User: How does a small binder grip a helical surface where alanine, valine and leucine sit among charged and polar side chains? It has to cover the nonpolar parts without stranding polar groups away from water. My target is a RimJ/RimL family protein N-acetyltransferase from Actinomycetes, and I have a 65-residue minibinder.

Target: MRLSSERLMLREFRAADARDVHAYASDPEVVRYTDWGPSNLAQTQERVVAKAARGVEGDDAYSWAVTIRGEDRVIGSAEVRIASRDHRRAEFGYVFAREVWGRGLATETALLLRDTAFGSFGVHRLYATCHPDNAASVRVLEKAGLQLEGRLRDHLWVRDAWRDSLLFAAVSSGPSGIRAFDVSAGQ

Starting binder: MKRINILRFLRELRESPFALIPDPEEAEAQLERLIEIVRRVARARGLTEEEIDAEIAAFRAERRR

Co-folded model of the target and the binder:
């Protein structure tokens, strides 16, 4: 399964992508606000090989290598993880190489993942968390139509400290013309 | 469902940039960790232990040549 947008192609990881992935996964600035990394080459290879061997669709997650359309070099990663199939709830995330920051690509990715999750994956509630100081991600999530729902105290243990997260979410509009909420949801 | 071709995938790993790990012992240890990752994925995809072992054994035999 491939996804595309105006400028991006989201494709299956390949084992050979490890070099491109390592360039950003080892960058302390890229991982400043993540809950992982920075990664050494061995760690990067293990993650990339696992994803390549699984393909896009794993048991509970969809993972993509992000490229510029028409180019093979990997500039980032995107994921939708199914948190609950019964409640149609998923989390998404992305990370991009520093060289492509400031070009609106994270927002384009977030919109593509949101639309795909609500459409093809049948997700009703899509959420993401980010570091409270990560103003760029806050802006991306807002531009993708997610609303702030709260601050999760001591949400993660990262690099020898407890860290809060901001929780953002969007919910699907549901069937067109009749949103049970708008007409009969209280019935 | 397409069966994972373990031997072909392991050959791709051998020819990918393991050369970026300069210590030979560390590179070999890493290859063994990657083989175990592939084994776990193959098992989850429904290959039997006998099928997985045979493919990995073939790969190891090719490496020793």
């Amino acid at each position: 399964m491939r996804l595309s947008s105006e400028r991006l192609m989201l494709r299956e990881f390949r084992a050979a992508d490890a070099r491109d992935v390592h360039a950003y996964a080892s960058d302390p600035e890229v991982v400043r606000y993540t809950d992982w990394g920075p990664s050494n080459l061995a760690q990067t290879q293990e993650r990339v090989v696992a994803k390549a061997a699984r393909g896009v669709e794993g048991d509970d997650a969809y993972s993509w290598a992000v490229t510029i359309r028409g180019e093979d070099r990997v500039i980032g990663s995107a994921e939708v993880r199914i948190a609950s199939r019964d409640h149609r709830r998923a989390e998404f995330g992305y990370v991009f190489a520093r060289e492509v920051w400031g070009r609106g690509l994270a927002t384009e990715t977030a919109l593509l993942l949101r639309d795909t999750a609500f459409g093809s994956f049948g997700v009703h509630r899509l959420y993401a968390t980010c570091h409270p100081d990560n103003a760029a991600s806050v802006r991306v999530l807002e531009k993708a139509g997610l609303q702030l729902e709260g601050r999760l105290r001591d949400h993660l243990w990262v690099r020898d400290a407890w860290r809060d997260s901001l929780l953002f979410a969007a919910v699907s509009s549901g069937p067109s013309g009749i949103r049970a909420f708008d007409v009969s949801a209280g019935q | 469902m397409k069966r994972i071709n373990i031997l072909r995938f392991l050959r791709e790993l051998r020819e990918s940039p393991f050369a970026l790990i300069p210590d030979p012992e560390e590179a070999e240890a890493q290859l063994e960790r990657l083989i175990e990752i592939v084994r776990r994925v193959a098992r989850a995809r429904g290959l039997t232990e006998e099928e997985i072992d045979a493919e990995i054994a073939a790969f190891r035999a090719e490496r020793r040549r």

Reply: The structures here, like every gain, loss or unchanged result, are computed estimates rather than measurements. In the starting model, binder Phe9 rests on target Val49, Ala52 and Ala53, while binder Leu20 and Ile21 meet target Leu41. The binder's second helix runs along the target from Ala42 to Arg54. Each candidate adds a substitution to the best design so far and is compared with it.

User: True or false: compared with the starting binder, Q30R changes binding very little.

Reply: False; predicted binding deteriorates. Binder Gln30, in the second helix, lies against target Ala42 and hydrogen bonds to its backbone and to target Gln45. With arginine, the binder has no reliable placement. The longer, charged side chain may be unable to reproduce the amide's hydrogen bonds.

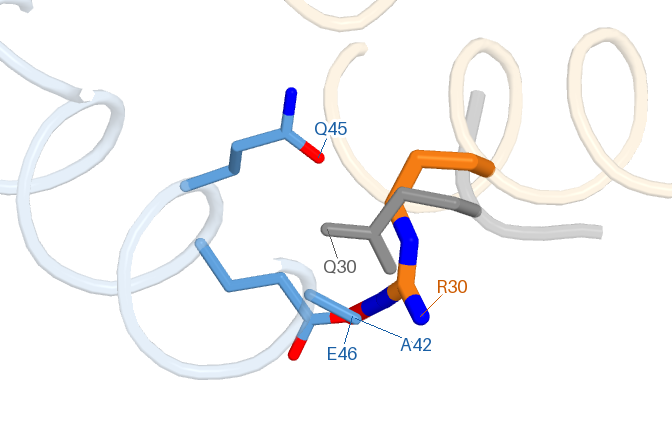
Q30R beside target Ala42, Gln45 and Glu46, with the old side chain gray, the new one orange and target residues blue. Each close-up shows one of several predicted models, with close polar atoms joined by dashes; some don't hold up in repeat predictions, and the text doesn't count them.

User: Would L13G be a gain or a loss for binding?

Reply: A large predicted loss. Binder Leu13, in the first helix, only grazes target Ala15 and Val49, and the glycine variant cannot be positioned with confidence. Such light contact hardly explains the size of the drop. Glycine may destabilize the helix as well as leave a gap.

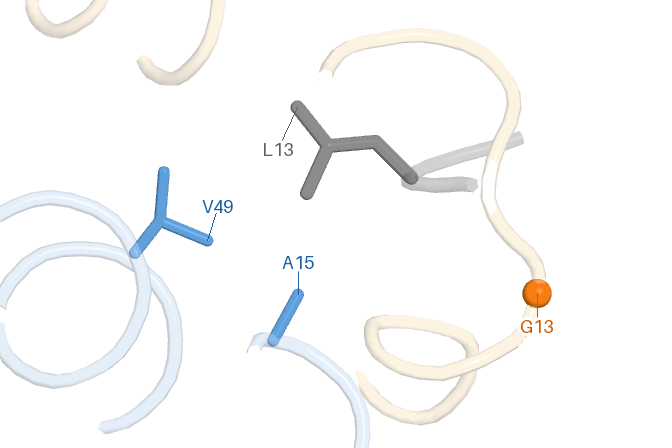
L13G laid onto the earlier design's pose, with target Ala15 and Val49.

User: I'm tempted to drop R33Y from the panel. Would that mean missing a better binder?

Reply: No, drop it; modelled binding declines sharply. Binder Arg33, in the second helix, forms a salt bridge with target Glu46. Tyrosine has no positive charge to offer that carboxylate, which probably accounts for the loss, though the variant's own contacts are uncertain.

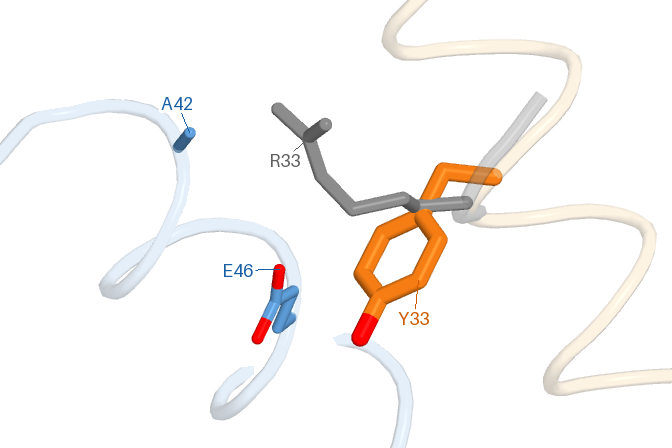
R33Y with target Ala42 and Glu46.

User: True or false: L34H makes little difference to binding.

Reply: False; binding is predicted to be far weaker. Binder Leu34, in the second helix, nestles against target Gln45, Glu46 and Val49. Even polar residues have carbon stretches that leucine can cover. Histidine yields no dependable bound structure, and its flat, polar ring is probably a poor match for this surface.

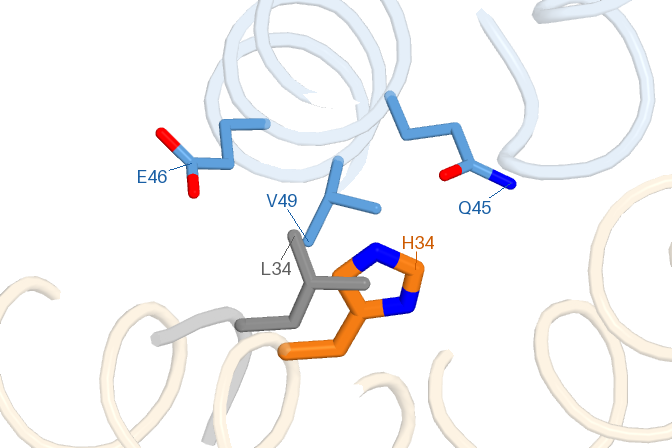
L34H with target Gln45, Glu46 and Val49.

User: Is I37L a gain or a loss?

Reply: A computed loss. Binder Ile37, in the second helix, sits against target Glu46 and Ala50, and with leucine it is unclear how the binder docks. The two side chains are isomers of similar hydrophobicity, so the result suggests that the position of the branch matters here.

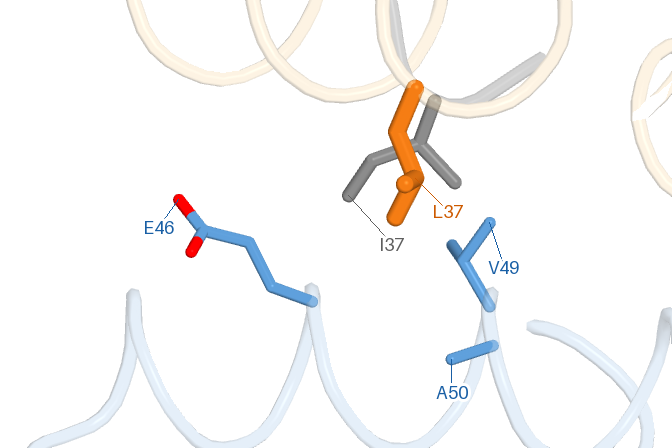
I37L with target Glu46, Val49 and Ala50.

User: Would I miss a better binder by dropping Q30N?

Reply: No; expected binding declines. Asparagine keeps the amide of binder Gln30 but is a carbon shorter. No trustworthy pose emerges, so I can only infer that it falls short of target Gln45 or the Ala42 backbone.

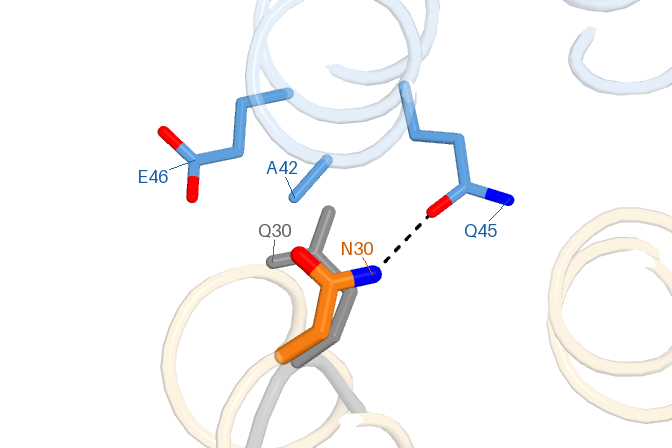
Q30N with target Ala42, Gln45 and Glu46.

User: True or false: Q30V leaves binding much as it is.

Reply: False; predicted binding weakens, and the binder's placement is again unresolved. Valine's side chain cannot hydrogen bond to target Ala42 or Gln45. Together with arginine and asparagine, it suggests that binder position 30 needs both an amide and the reach of glutamine.

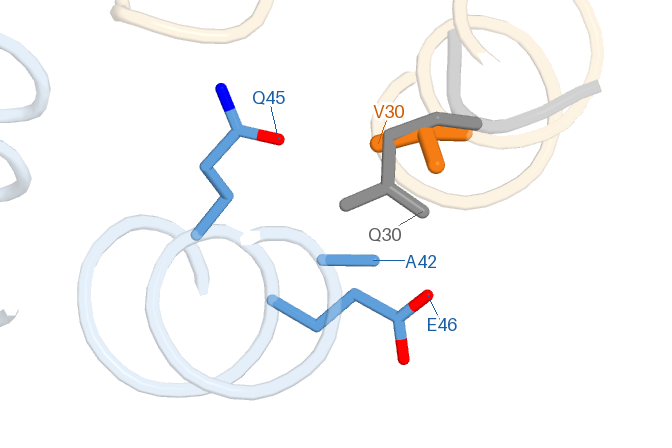
Q30V with target Ala42, Gln45 and Glu46.

User: Would L13Y help or hurt binding?

Reply: It is predicted to hurt. Binder Leu13 brushes target Ala15 and Val49, while the tyrosine variant has no well-defined position on the target. A bulky ring may be hard to accommodate, and since glycine also loses, this spot may have both upper and lower size limits.

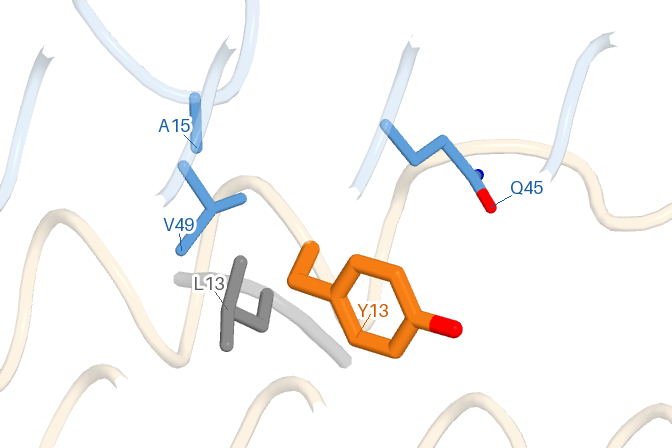
L13Y with target Ala15, Gln45 and Val49.

User: I'm inclined to leave out I21Q. Would I be passing up a better binder?

Reply: No, leave it out; computed binding falls. Binder Ile21 lies in a loop and leans on target Leu41. Glutamine probably weakens that hydrophobic pairing, although the model is too uncertain to show new contacts. The starting binder remains the best design so far.

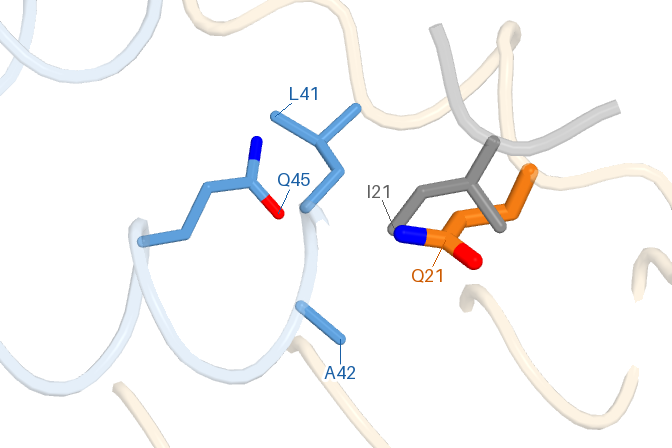
I21Q with target Leu41, Ala42 and Gln45.

User: True or false: L13V changes binding very little.

Reply: False; predicted binding improves greatly. Where binder Leu13 only skims target Ala15 and Val49, Val13 settles against Val49. A compact, branched side chain may let the helix seat better than leucine or tyrosine does, while supplying the nonpolar surface that glycine lacks. L13V is carried forward.

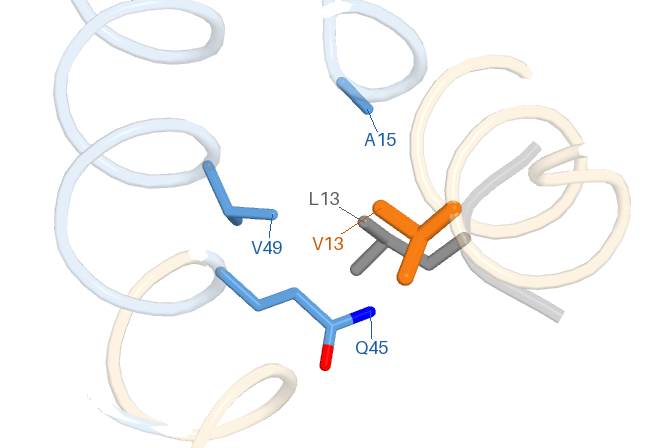
L13V with target Ala15, Gln45 and Val49.

User: On that background, would L34M be a gain or a loss?

Reply: A modelled loss. Binder Met34 touches target Gln45, Glu46 and Val49 just as Leu34 does, so the contacts alone don't explain it. Methionine is more flexible and may cost more to hold in place. Histidine's loss also fits a preference for leucine's shape, and Leu34 stays.

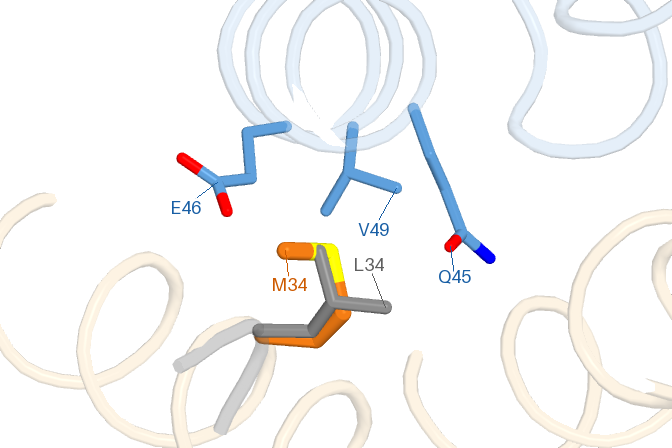
L34M with target Gln45, Glu46 and Val49.

User: If I cut L20N from the panel, do I miss a better binder?

Reply: No, it is expected to bind about the same. Binder Leu20, in the first helix, touches target Arg19 and Leu41 in the starting model, but has no consistent partner in the best design so far. Neither does Asn20, which may be why the substitution matters so little. Leucine is retained.

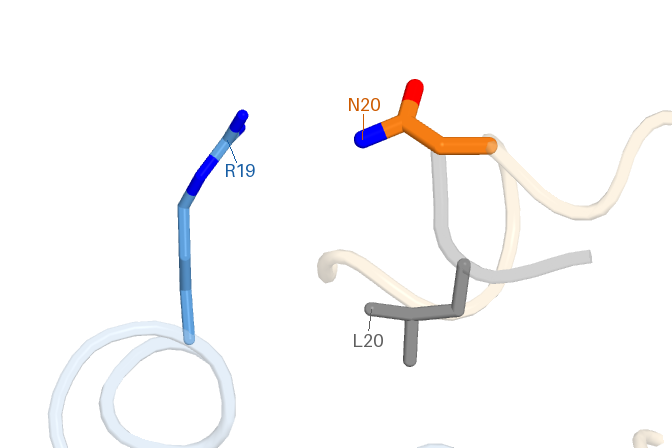
L20N with target Arg19, the old binder laid onto the new pose.

User: True or false: compared with the best design so far, R60N has little effect on binding.

Reply: False; computed binding improves. Binder position 60 is in the third helix, and neither arginine nor asparagine there keeps any contact with the target. The interface offers no explanation, though an indirect effect on the binder's charge or fold is possible. R60N is kept alongside L13V.

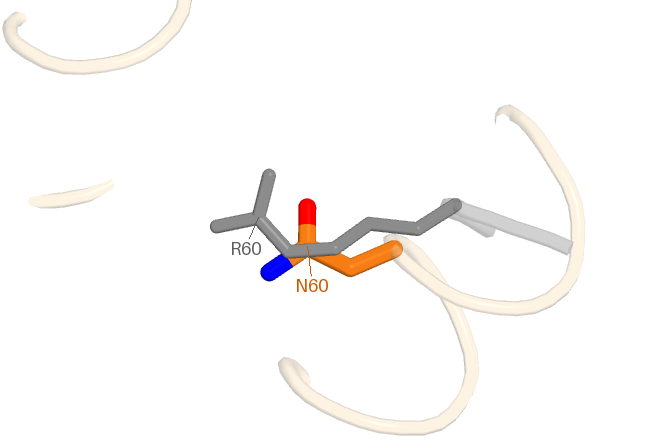
R60N, with no target residue close enough to be drawn.

User: Does P17V bring a gain or a loss?

Reply: A large predicted gain. Binder Pro17, in the first helix, lightly touches target Arg19, and Val17 makes similarly faint contact with target Gln45. Elsewhere, binder Ser16 gains a hydrogen bond to the backbone of target Ala15, while binder Arg45 loses one to the backbone of target Glu57.

Proline lacks the backbone NH that a helix uses for hydrogen bonding. Replacing it may let this stretch adopt a shape that presents Ser16 better, so the benefit could owe more to the backbone than to valine's own contact. P17V joins the best design so far.

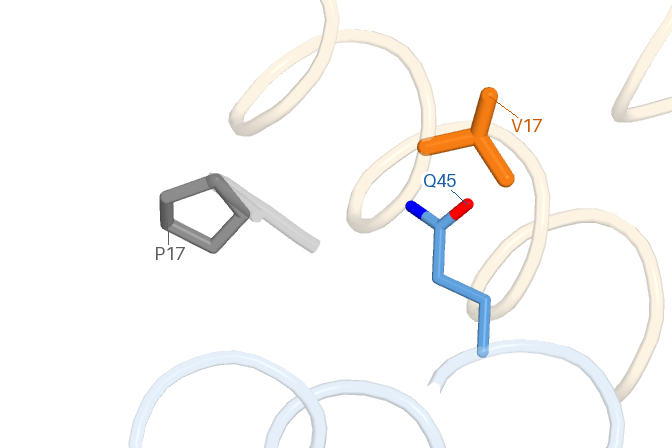
P17V with target Gln45, the old binder laid onto the new pose.

User: I'm tempted to skip V13L. Would that cost me a better binder?

Reply: No, skip it; predicted binding declines. Restoring leucine at binder position 13 trades valine's contact with target Val49 for one with target Ala15. Valine is thus preferred with or without the other retained substitutions, plausibly because of its fit against Val49, and it stays.

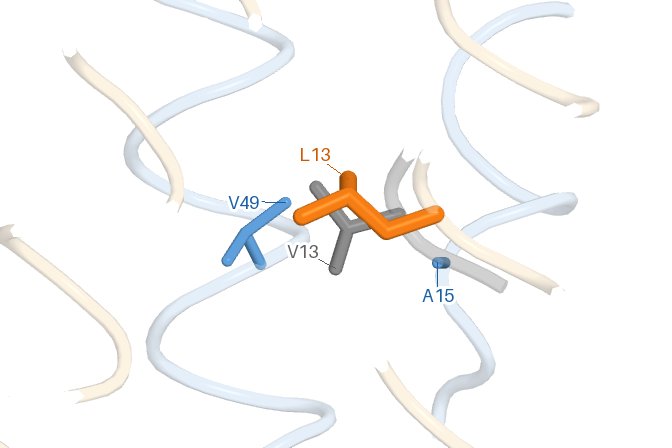
V13L with target Ala15 and Val49.

User: True or false: F9Y hardly alters binding.

Reply: False; modelled binding deteriorates. In the binder's first helix, Tyr9 keeps the contacts of Phe9 with target Val49, Ala52 and Ala53. It also reaches target Ala15 and hydrogen bonds to the Val49 backbone, so the contacts don't account for the loss. Taking the hydroxyl out of water may cost more than that bond repays. Phe9 stays.

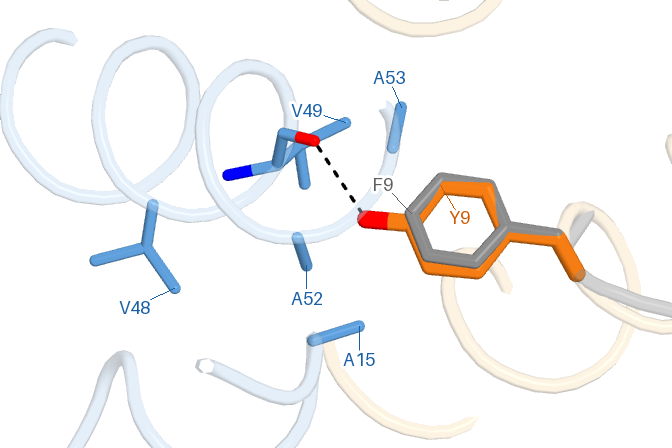
F9Y with target Ala15, Val48, Val49, Ala52 and Ala53.

User: Would L20Q be a gain or a loss for binding?

Reply: Neither one; predicted binding is about the same. In the best design so far, binder Leu20 lies against target Ala18, Arg19 and Leu41, whereas Gln20 hydrogen bonds to target Gln45. Binder Ser16 loses its hydrogen bond to the target Ala15 backbone but gains contact with target Ala16. Binder Val41 picks up target Ala50, and binder Arg45 regains its bond to the target Glu57 backbone. These changes may roughly cancel, and the substitution is not adopted.

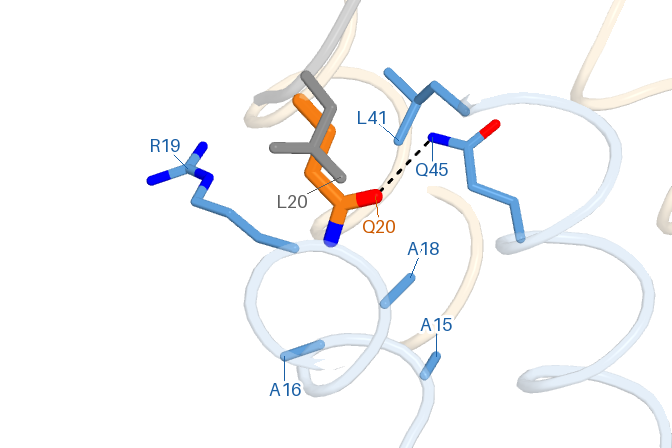
L20Q with target Ala15, Ala16, Ala18, Arg19, Leu41 and Gln45.

User: Which candidate comes out best overall?

Reply: The one carrying L13V, P17V and R60N. Its predicted binding is far better than that of the starting binder, and its interface is modelled with confidence.

Final binder: MKRINILRFLREVRESVFALIPDPEEAEAQLERLIEIVRRVARARGLTEEEIDAEIAAFNAERRR

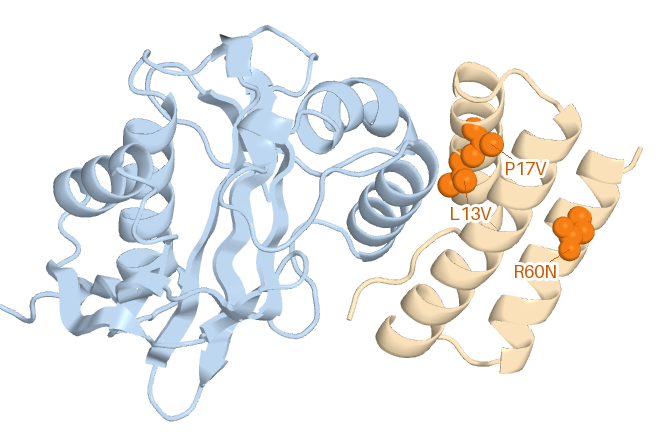
The whole final complex, with the target pale blue, the binder pale orange and the side chains that differ from the start as orange spheres.

User: What does this target want from a binder?

Reply: The predictions favor closely fitted nonpolar side chains on and around target Val49. Binder Phe9, Val13 and Leu34 all meet that residue, Ile37 covers neighboring target Glu46 and Ala50, and Ile21 appears to suit its loop better than a polar residue. Beside this patch, they favor binder Gln30 for hydrogen bonds to target Ala42 and Gln45, and a positive Arg33 opposite target Glu46.

In the final model, binder Ile4, Val41 and Arg45 also cover the area of target Ala53 and Arg54, and binder Ser16 bonds to the target Ala15 backbone, though no candidate tests those positions. Valine is favored over proline at binder position 17, and asparagine over arginine at 60 for unclear reasons. Position 20 tolerates leucine, asparagine or glutamine.

The predictions argue against removing the charge at binder position 33, changing the reach or chemistry of Gln30, or putting glycine or a large side chain at 13. They also disfavor seemingly mild substitutions at 9, 34 and 37, where a good fit appears to matter more than chemical similarity or extra contacts.